Biochemist: The target is the quinol monooxygenase YgiN from Burkholderiales: MGKTTMVRYKTHPGHAARNAELIAQVFAALARDRPAGIRYLVLRAEDGLSFTHVATLEDGLPVHPLTSLPEFQAFVADIRTRCEVPPEQTGAEVLGRYPA

The starting nanobody, numbered straight along its chain: QVQLQESGGGLVAAGGSLRLSCAASGNTLRLLLTGWYRQAPGKERELVASILVFGFTAYADSVKGRFTISRDNAKNTVYLAMASLKPEDTAVYYCAAATKLKGPNVRLLVEDYDYWGQGTQVTVSS

The two are predicted to dock like this:
Amino acid sequence: MGKTTMVRYKTHPGHAARNAELIAQVFAALARDRPAGIRYLVLRAEDGLSFTHVATLEDGLPVHPLTSLPEFQAFVADIRTRCEVPPEQTGAEVLGRYPA
Amino acid sequence: QVQLQESGGGLVAAGGSLRLSCAASGNTLRLLLTGWYRQAPGKERELVASILVFGFTAYADSVKGRFTISRDNAKNTVYLAMASLKPEDTAVYYCAAATKLKGPNVRLLVEDYDYWGQGTQVTVSS
Repeated sequence: MGKTTMVRYKTHPGHAARNAELIAQVFAALARDRPAGIRYLVLRAEDGLSFTHVATLEDGLPVHPLTSLPEFQAFVADIRTRCEVPPEQTGAEVLGRYPA
Repeated sequence: QVQLQESGGGLVAAGGSLRLSCAASGNTLRLLLTGWYRQAPGKERELVASILVFGFTAYADSVKGRFTISRDNAKNTVYLAMASLKPEDTAVYYCAAATKLKGPNVRLLVEDYDYWGQGTQVTVSS
């Protein structure tokens, strides 16, 4: 029973590689620390510039599994300056996942 | 330098609704966390709700299910939709914003926020 959020944005052409590198550091930290209560997927579209984040978090977690990571803090610190189209978030319902 | 301006407070009957707005101006591109706090007479300032860049939210237990925090990025504005209001919700409501996350919990401490608005009064009559 978690809440799912989608975030979409488009970086300036010169910032997409840095954005992807920062995301890779976040995922390395997740693999290192293995926090419970989160499912997290980040996609880079075929245009090389558009990114989609899908995160599902359990309710009631004592520690937020992303905001507690220095790597996530570094990723978000100047994200709006990297973007031609700024991040927009929407809530979402997971209708299915395969494999589970 | 960021300035925060609250609006939307006022007098409302119990069971009613209000929507508070917090408009941010100045160098807003680095804001990561925006929150609403309230202070009733003779009480300490307490967290009501917070919203992080990327849309993660937190709520005080006393307002869960009645209040909703949201963000309009185009207007640099954060809203607090308050429904099913009770006399106990009477307080000055303050908007606050931060450029850094100083710990694992995004909703937590007054000192974690760099900028504060001047407050808007919400009064809920019985």

Structural biologist: All the structures and binding effects here are computed, not measured.

Biochemist: The binder's Phe54, in CDR2, packs against the target's Val7, Tyr9, His53, Phe75, Ile79 and Pro87. After Phe54 to Val, does it bind more or less avidly?

Structural biologist: Apparently neither; predicted binding is about the same, so Phe54 stays. Valine meets the target's Phe72, Val76 and Ile79, perhaps trading one hydrophobic fit for another.

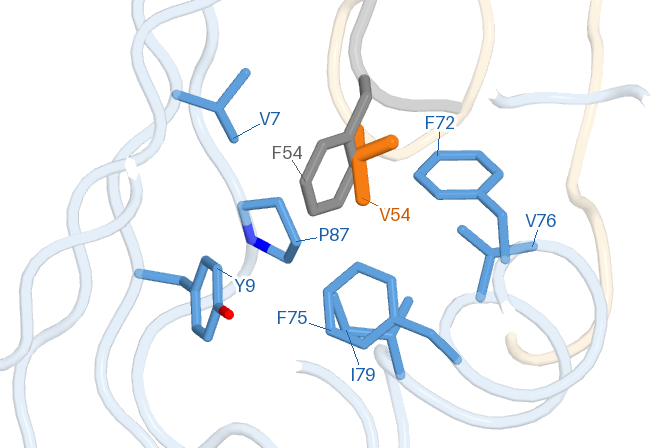
Phe54 to Val near the target's Phe75, Val76 and Ile79, with the old side chain gray, the new one orange and target residues blue. Each close-up shows one of several predicted models, with close polar atoms joined by dashes; the description keeps to bonds found in a majority of the models.

Biochemist: Phe56, also in CDR2, touches the target's Ala55, Leu57, His64, Leu66 and Phe72. Weaker or stronger with Phe56 to Ile?

Structural biologist: Stronger, by prediction, making this the best design so far. Isoleucine sits against the target's His64, Thr67 and Phe72. A compact, branched hydrophobe may fit there more comfortably than a ring.

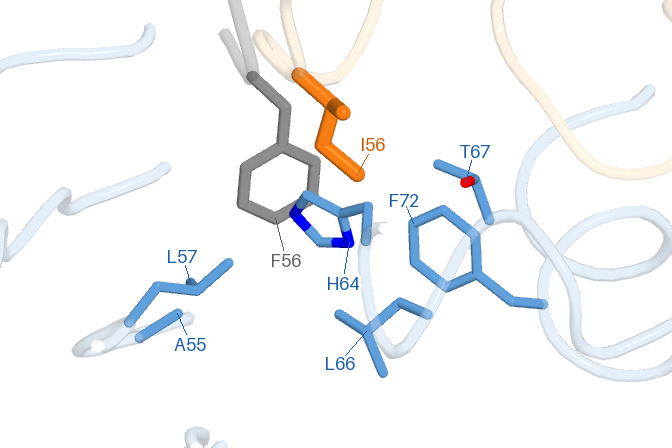
Phe56 to Ile, with the target's His64, Thr67 and Phe72.

Biochemist: Leu32 in CDR1 rests on the target's Ala77. Briefly: Leu32 to Tyr and binding?

Structural biologist: Predicted to impair it badly, and no reliable pose emerges. An aromatic ring is probably too bulky against that helix.

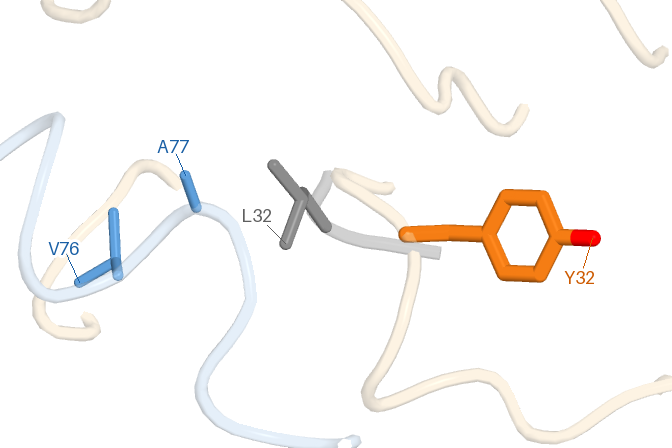
Leu32 to Tyr laid onto the earlier pose, beside the target's Val76 and Ala77.

Biochemist: Thr28 in CDR1 makes a backbone hydrogen bond to the target's Arg80, while Phe54 lies among target residues including Phe72, Phe75 and Ile79. More or less avid after Thr28 to Ile with Phe54 to Tyr?

Structural biologist: Far less, the prediction suggests, with no dependable placement. Burying a hydroxyl among hydrophobic residues could be costly, but either change may be responsible.

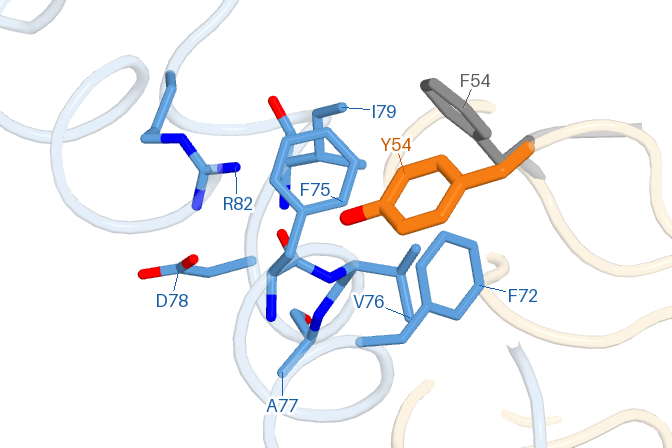
Phe54 to Tyr laid onto the earlier pose, near the target's Phe72, Phe75 and Ile79.

Biochemist: Ile56 contacts the target's His64, Thr67 and Phe72. Weaker or stronger with Ile56 to Ser?

Structural biologist: Weaker in the model, and the pose becomes uncertain. Serine is likely too small and polar to cover that patch.

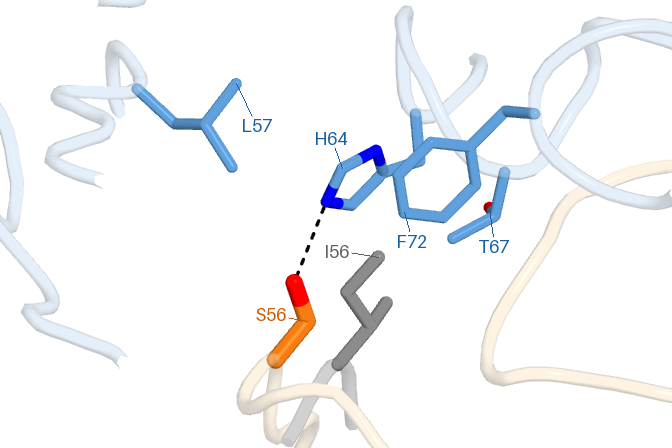
Ile56 to Ser, with the target's His64, Thr67 and Phe72.

Biochemist: Gly55 in CDR2 just grazes the target's Gln89. What does Gly55 to Asn do to binding?

Structural biologist: Impairs it, as computed. Asparagine packs against Gln89, but the binder's Thr28 loses its backbone hydrogen bond to the target's Arg80. A side chain here may nudge the loops out of place.

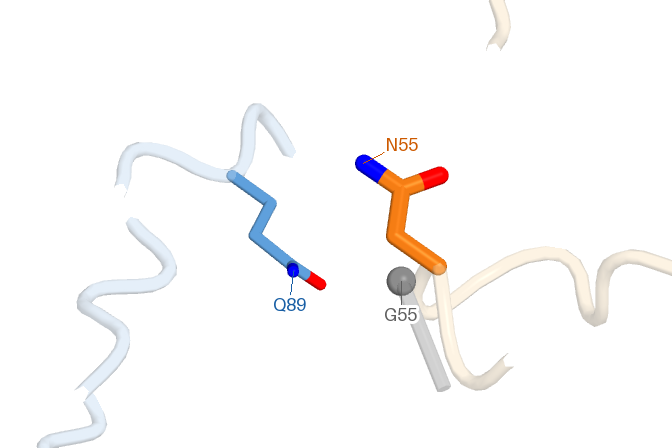
Gly55 to Asn beside the target's Gln89.

Biochemist: With Ile56 in place, Phe54 touches the target's Val7, Tyr9, His53, Phe72, Phe75, Val76, Ile79 and Pro87. More or less avid after Phe54 to Val now?

Structural biologist: More avid, the model suggests, so this becomes the best design so far. Valine packs against the target's Val76, Ile79 and Pro87, and the binder's Leu29 gains contact with the target's Arg80. The same change was neutral beside Phe56, so the two positions seem coupled, perhaps seating best when both are compact.

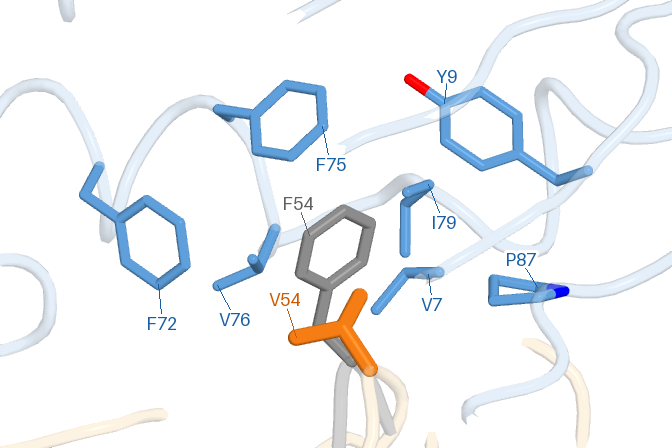
Phe54 to Val, with the target's Val76, Ile79 and Pro87.

Biochemist: Arg30 in CDR1 brushes the target's Thr81, and Val106 in CDR3 brushes its Thr67. Weaker or stronger with Arg30 to Ser and Val106 to Leu?

Structural biologist: Neither, by prediction, and the pair is dropped. Serine makes no lasting contact, while leucine packs against Thr67 and the binder's Leu52 reaches the target's Val76. Small gains and losses may cancel.

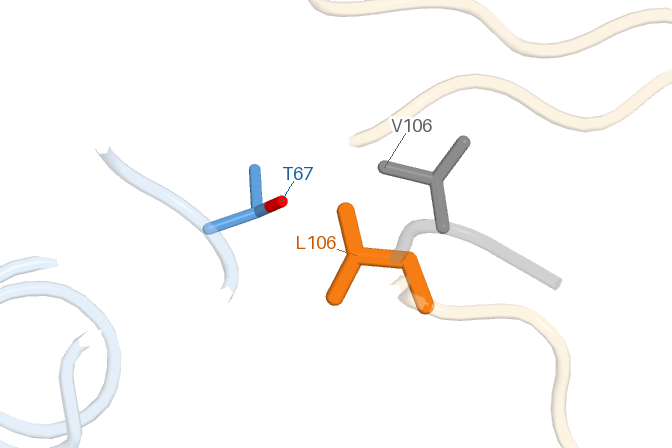
Val106 to Leu beside the target's Thr67.

Biochemist: Lys102 in CDR3 has no persistent contact with the target. Briefly: Lys102 to Arg and binding?

Structural biologist: No real effect is predicted, so lysine stays. Arginine keeps the positive charge and is no more engaged.

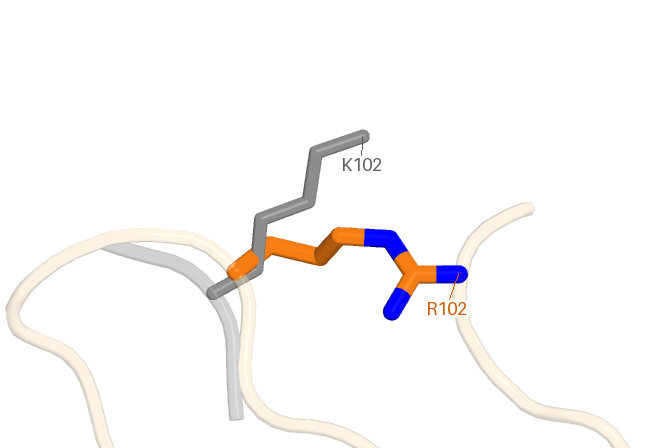
Lys102 to Arg, with no target residue close enough to draw.

Biochemist: Ile56 sits on the target's His64, Thr67 and Phe72, and Leu101 in CDR3 on its Gln73. More or less avid after Ile56 to Leu with Leu101 to Arg?

Structural biologist: Much less, it seems, and the model finds no convincing pose. Leucine branches differently and may fit poorly, or arginine may spoil the packing at Gln73. This variant can't separate them.

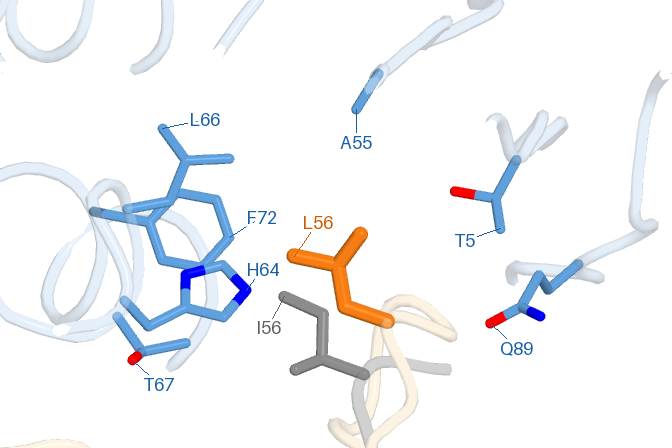
Ile56 to Leu, with the target's His64, Thr67 and Phe72.

Biochemist: From that same Ile56 patch and the unengaged Lys102, is binding weaker or stronger with Ile56 to Phe and Lys102 to Arg?

Structural biologist: Far weaker, as modelled. The ring regains the target's Ala55, Leu57 and Leu66 but leaves Thr67, and the binder's Gly103 loses a backbone hydrogen bond to the target's Gln73. Arg102 remains out of contact and was neutral alone, so phenylalanine is the likely cause, despite touching more residues.

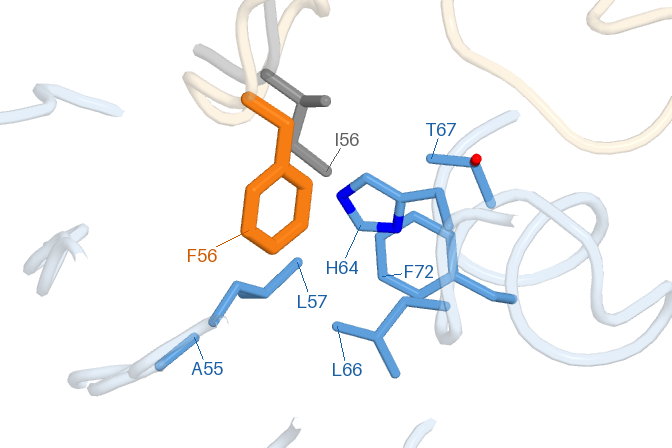
Ile56 to Phe, with the target's Ala55, Leu57, Leu66 and Thr67.

Biochemist: Val110 in CDR3 makes no regular contact with the target. What about Val110 to Pro and binding?

Structural biologist: The prediction is that it impairs it. Proline stays out of contact, but the pose shifts. The binder's Leu52 and Val53 gain packing, while Ile56 loses the target's His64 and Thr67, and Leu29 loses its Arg80. Proline restricts the backbone and may reshape the loop.

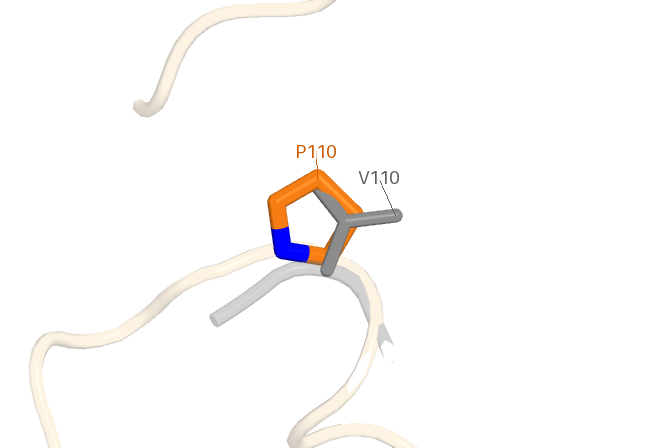
Val110 to Pro, with the old binder laid onto the new pose and no target residue close enough to draw.

Biochemist: Val106 skims the target's Thr67, and Leu108, also in CDR3, has no stable contact. More or less avid after Val106 to Leu with Leu108 to Gln?

Structural biologist: More avid, in the prediction, and this is now the best design so far. The contacts don't explain it: Leu106 only skims Thr67, Gln108 stays clear, and the binder's Gly103 loses its hydrogen bond to the target's Gln73. Neither change can take the credit alone.

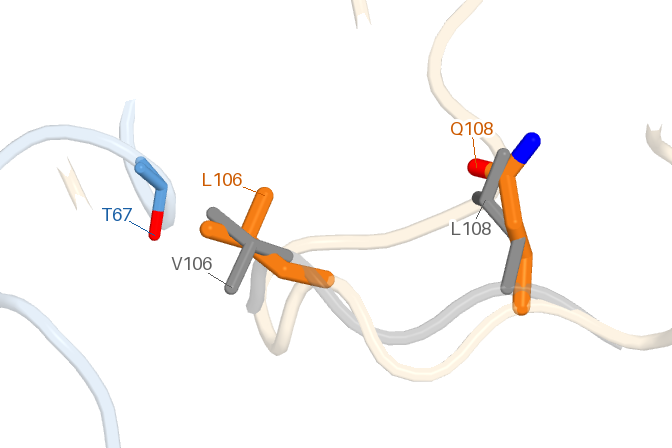
Val106 to Leu and Leu108 to Gln, with the target's Thr67.

Biochemist: Ile56 still covers the target's His64, Thr67 and Phe72. Weaker or stronger with Ile56 to Lys?

Structural biologist: Much weaker, by prediction, with no trustworthy pose. A long, charged side chain probably suits this largely nonpolar patch poorly.

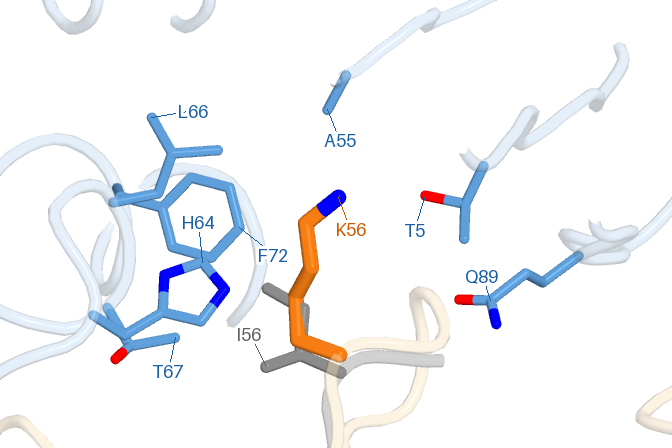
Ile56 to Lys, with the target's His64, Thr67 and Phe72.

Biochemist: Leu106 lightly touches the target's Thr67. Briefly: Leu106 to Asn and binding?

Structural biologist: Impairs it, in the model. Asparagine hydrogen-bonds to the backbone of the target's Pro62, but the binder's Pro104 loses its backbone hydrogen bond to Thr67. The new bond may draw the loop away from a better position.

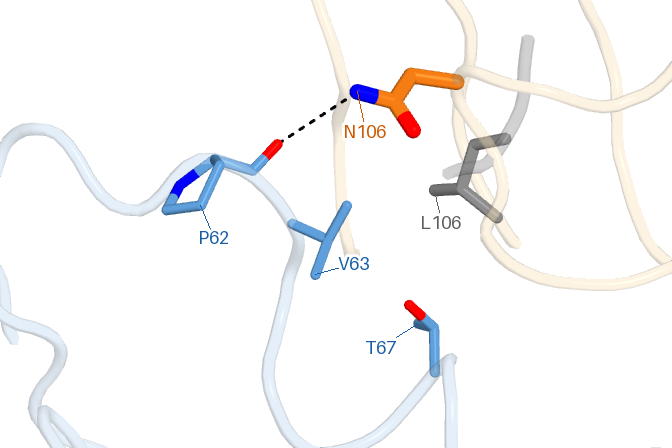
Leu106 to Asn, with the target's Pro62, Val63 and Thr67.

Biochemist: In CDR1, Leu29 lies against the target's Arg80, and Leu32 against its Val76 and Ala77. More or less avid after Leu29 to Phe with Leu32 to Phe?

Structural biologist: Far less, the calculation suggests. Phe29 only grazes the target's Arg80 and Thr81, while Phe32 adds its Gln73, and the binder's Pro104 loses the target's Val63. Crowding by rings would fit the earlier Tyr32 result, though neither change is isolated here.

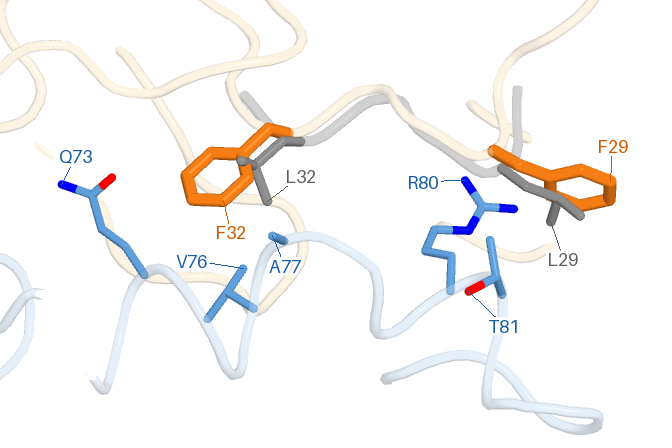
Leu29 to Phe and Leu32 to Phe, with the target's Gln73, Val76, Ala77 and Arg80.

Biochemist: Leu52 in CDR2 makes only slight contact with the target's Thr67 and Phe72. Weaker or stronger with Leu52 to Gly?

Structural biologist: Far weaker, as predicted by the model. Glycine makes no lasting contact, and although the binder's Val53 and Asn105 gain some, Val54 loses the target's Ile79. Leucine may brace CDR2, which glycine would loosen.

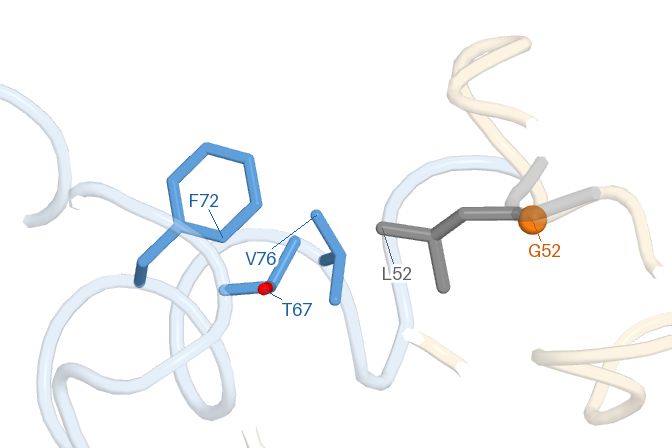
Leu52 to Gly, with the target's Thr67, Phe72 and Val76.

Biochemist: Which design is best overall?

Structural biologist: The one carrying Phe54 to Val, Phe56 to Ile, Val106 to Leu and Leu108 to Gln. It is predicted to bind far better than the start, with moderate confidence in the interface.

Its sequence is: QVQLQESGGGLVAAGGSLRLSCAASGNTLRLLLTGWYRQAPGKERELVASILVVGITAYADSVKGRFTISRDNAKNTVYLAMASLKPEDTAVYYCAAATKLKGPNLRQLVEDYDYWGQGTQVTVSS

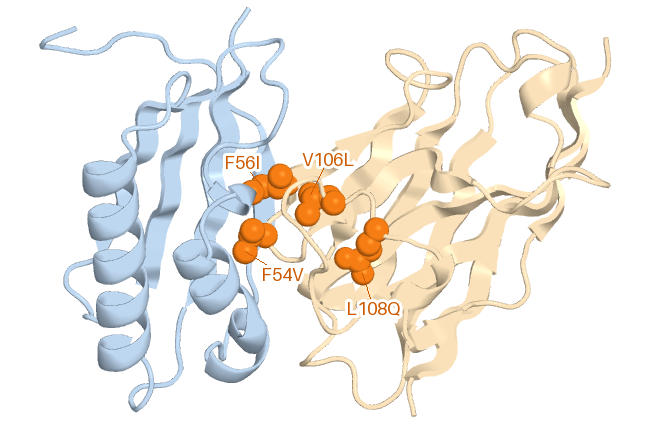
The whole final complex, with the target pale blue, the binder pale orange and side chains that differ from the start as orange spheres.

Biochemist: So what does this target want from a binder?

Structural biologist: The predictions favor compact, branched hydrophobes in CDR2: Ile56 against the target's His64, Thr67 and Phe72, paired with Val54 against its Val76, Ile79 and Pro87. They also favor keeping Leu52 as likely support, and Gly55, whose backbone hydrogen-bonds to the target's Gln89.

Around that core, the binder's Leu29, Leu32, Val53 and Leu101 cover the target's helix from Gln73 to Arg80. Framework residues Asn73 and Asn76 hydrogen-bond to the target's Pro87 backbone and Arg80 respectively, and the binder's Pro104 backbone to the target's Thr67. At binder position 106, leucine is preferred over asparagine.

The predictions argue against aromatic, small polar or positively charged residues at binder position 56, rings at 32, glycine at 52 and proline at 110. Extra contacts alone are a poor guide, since several variants gain them while losing others and are predicted to bind less well.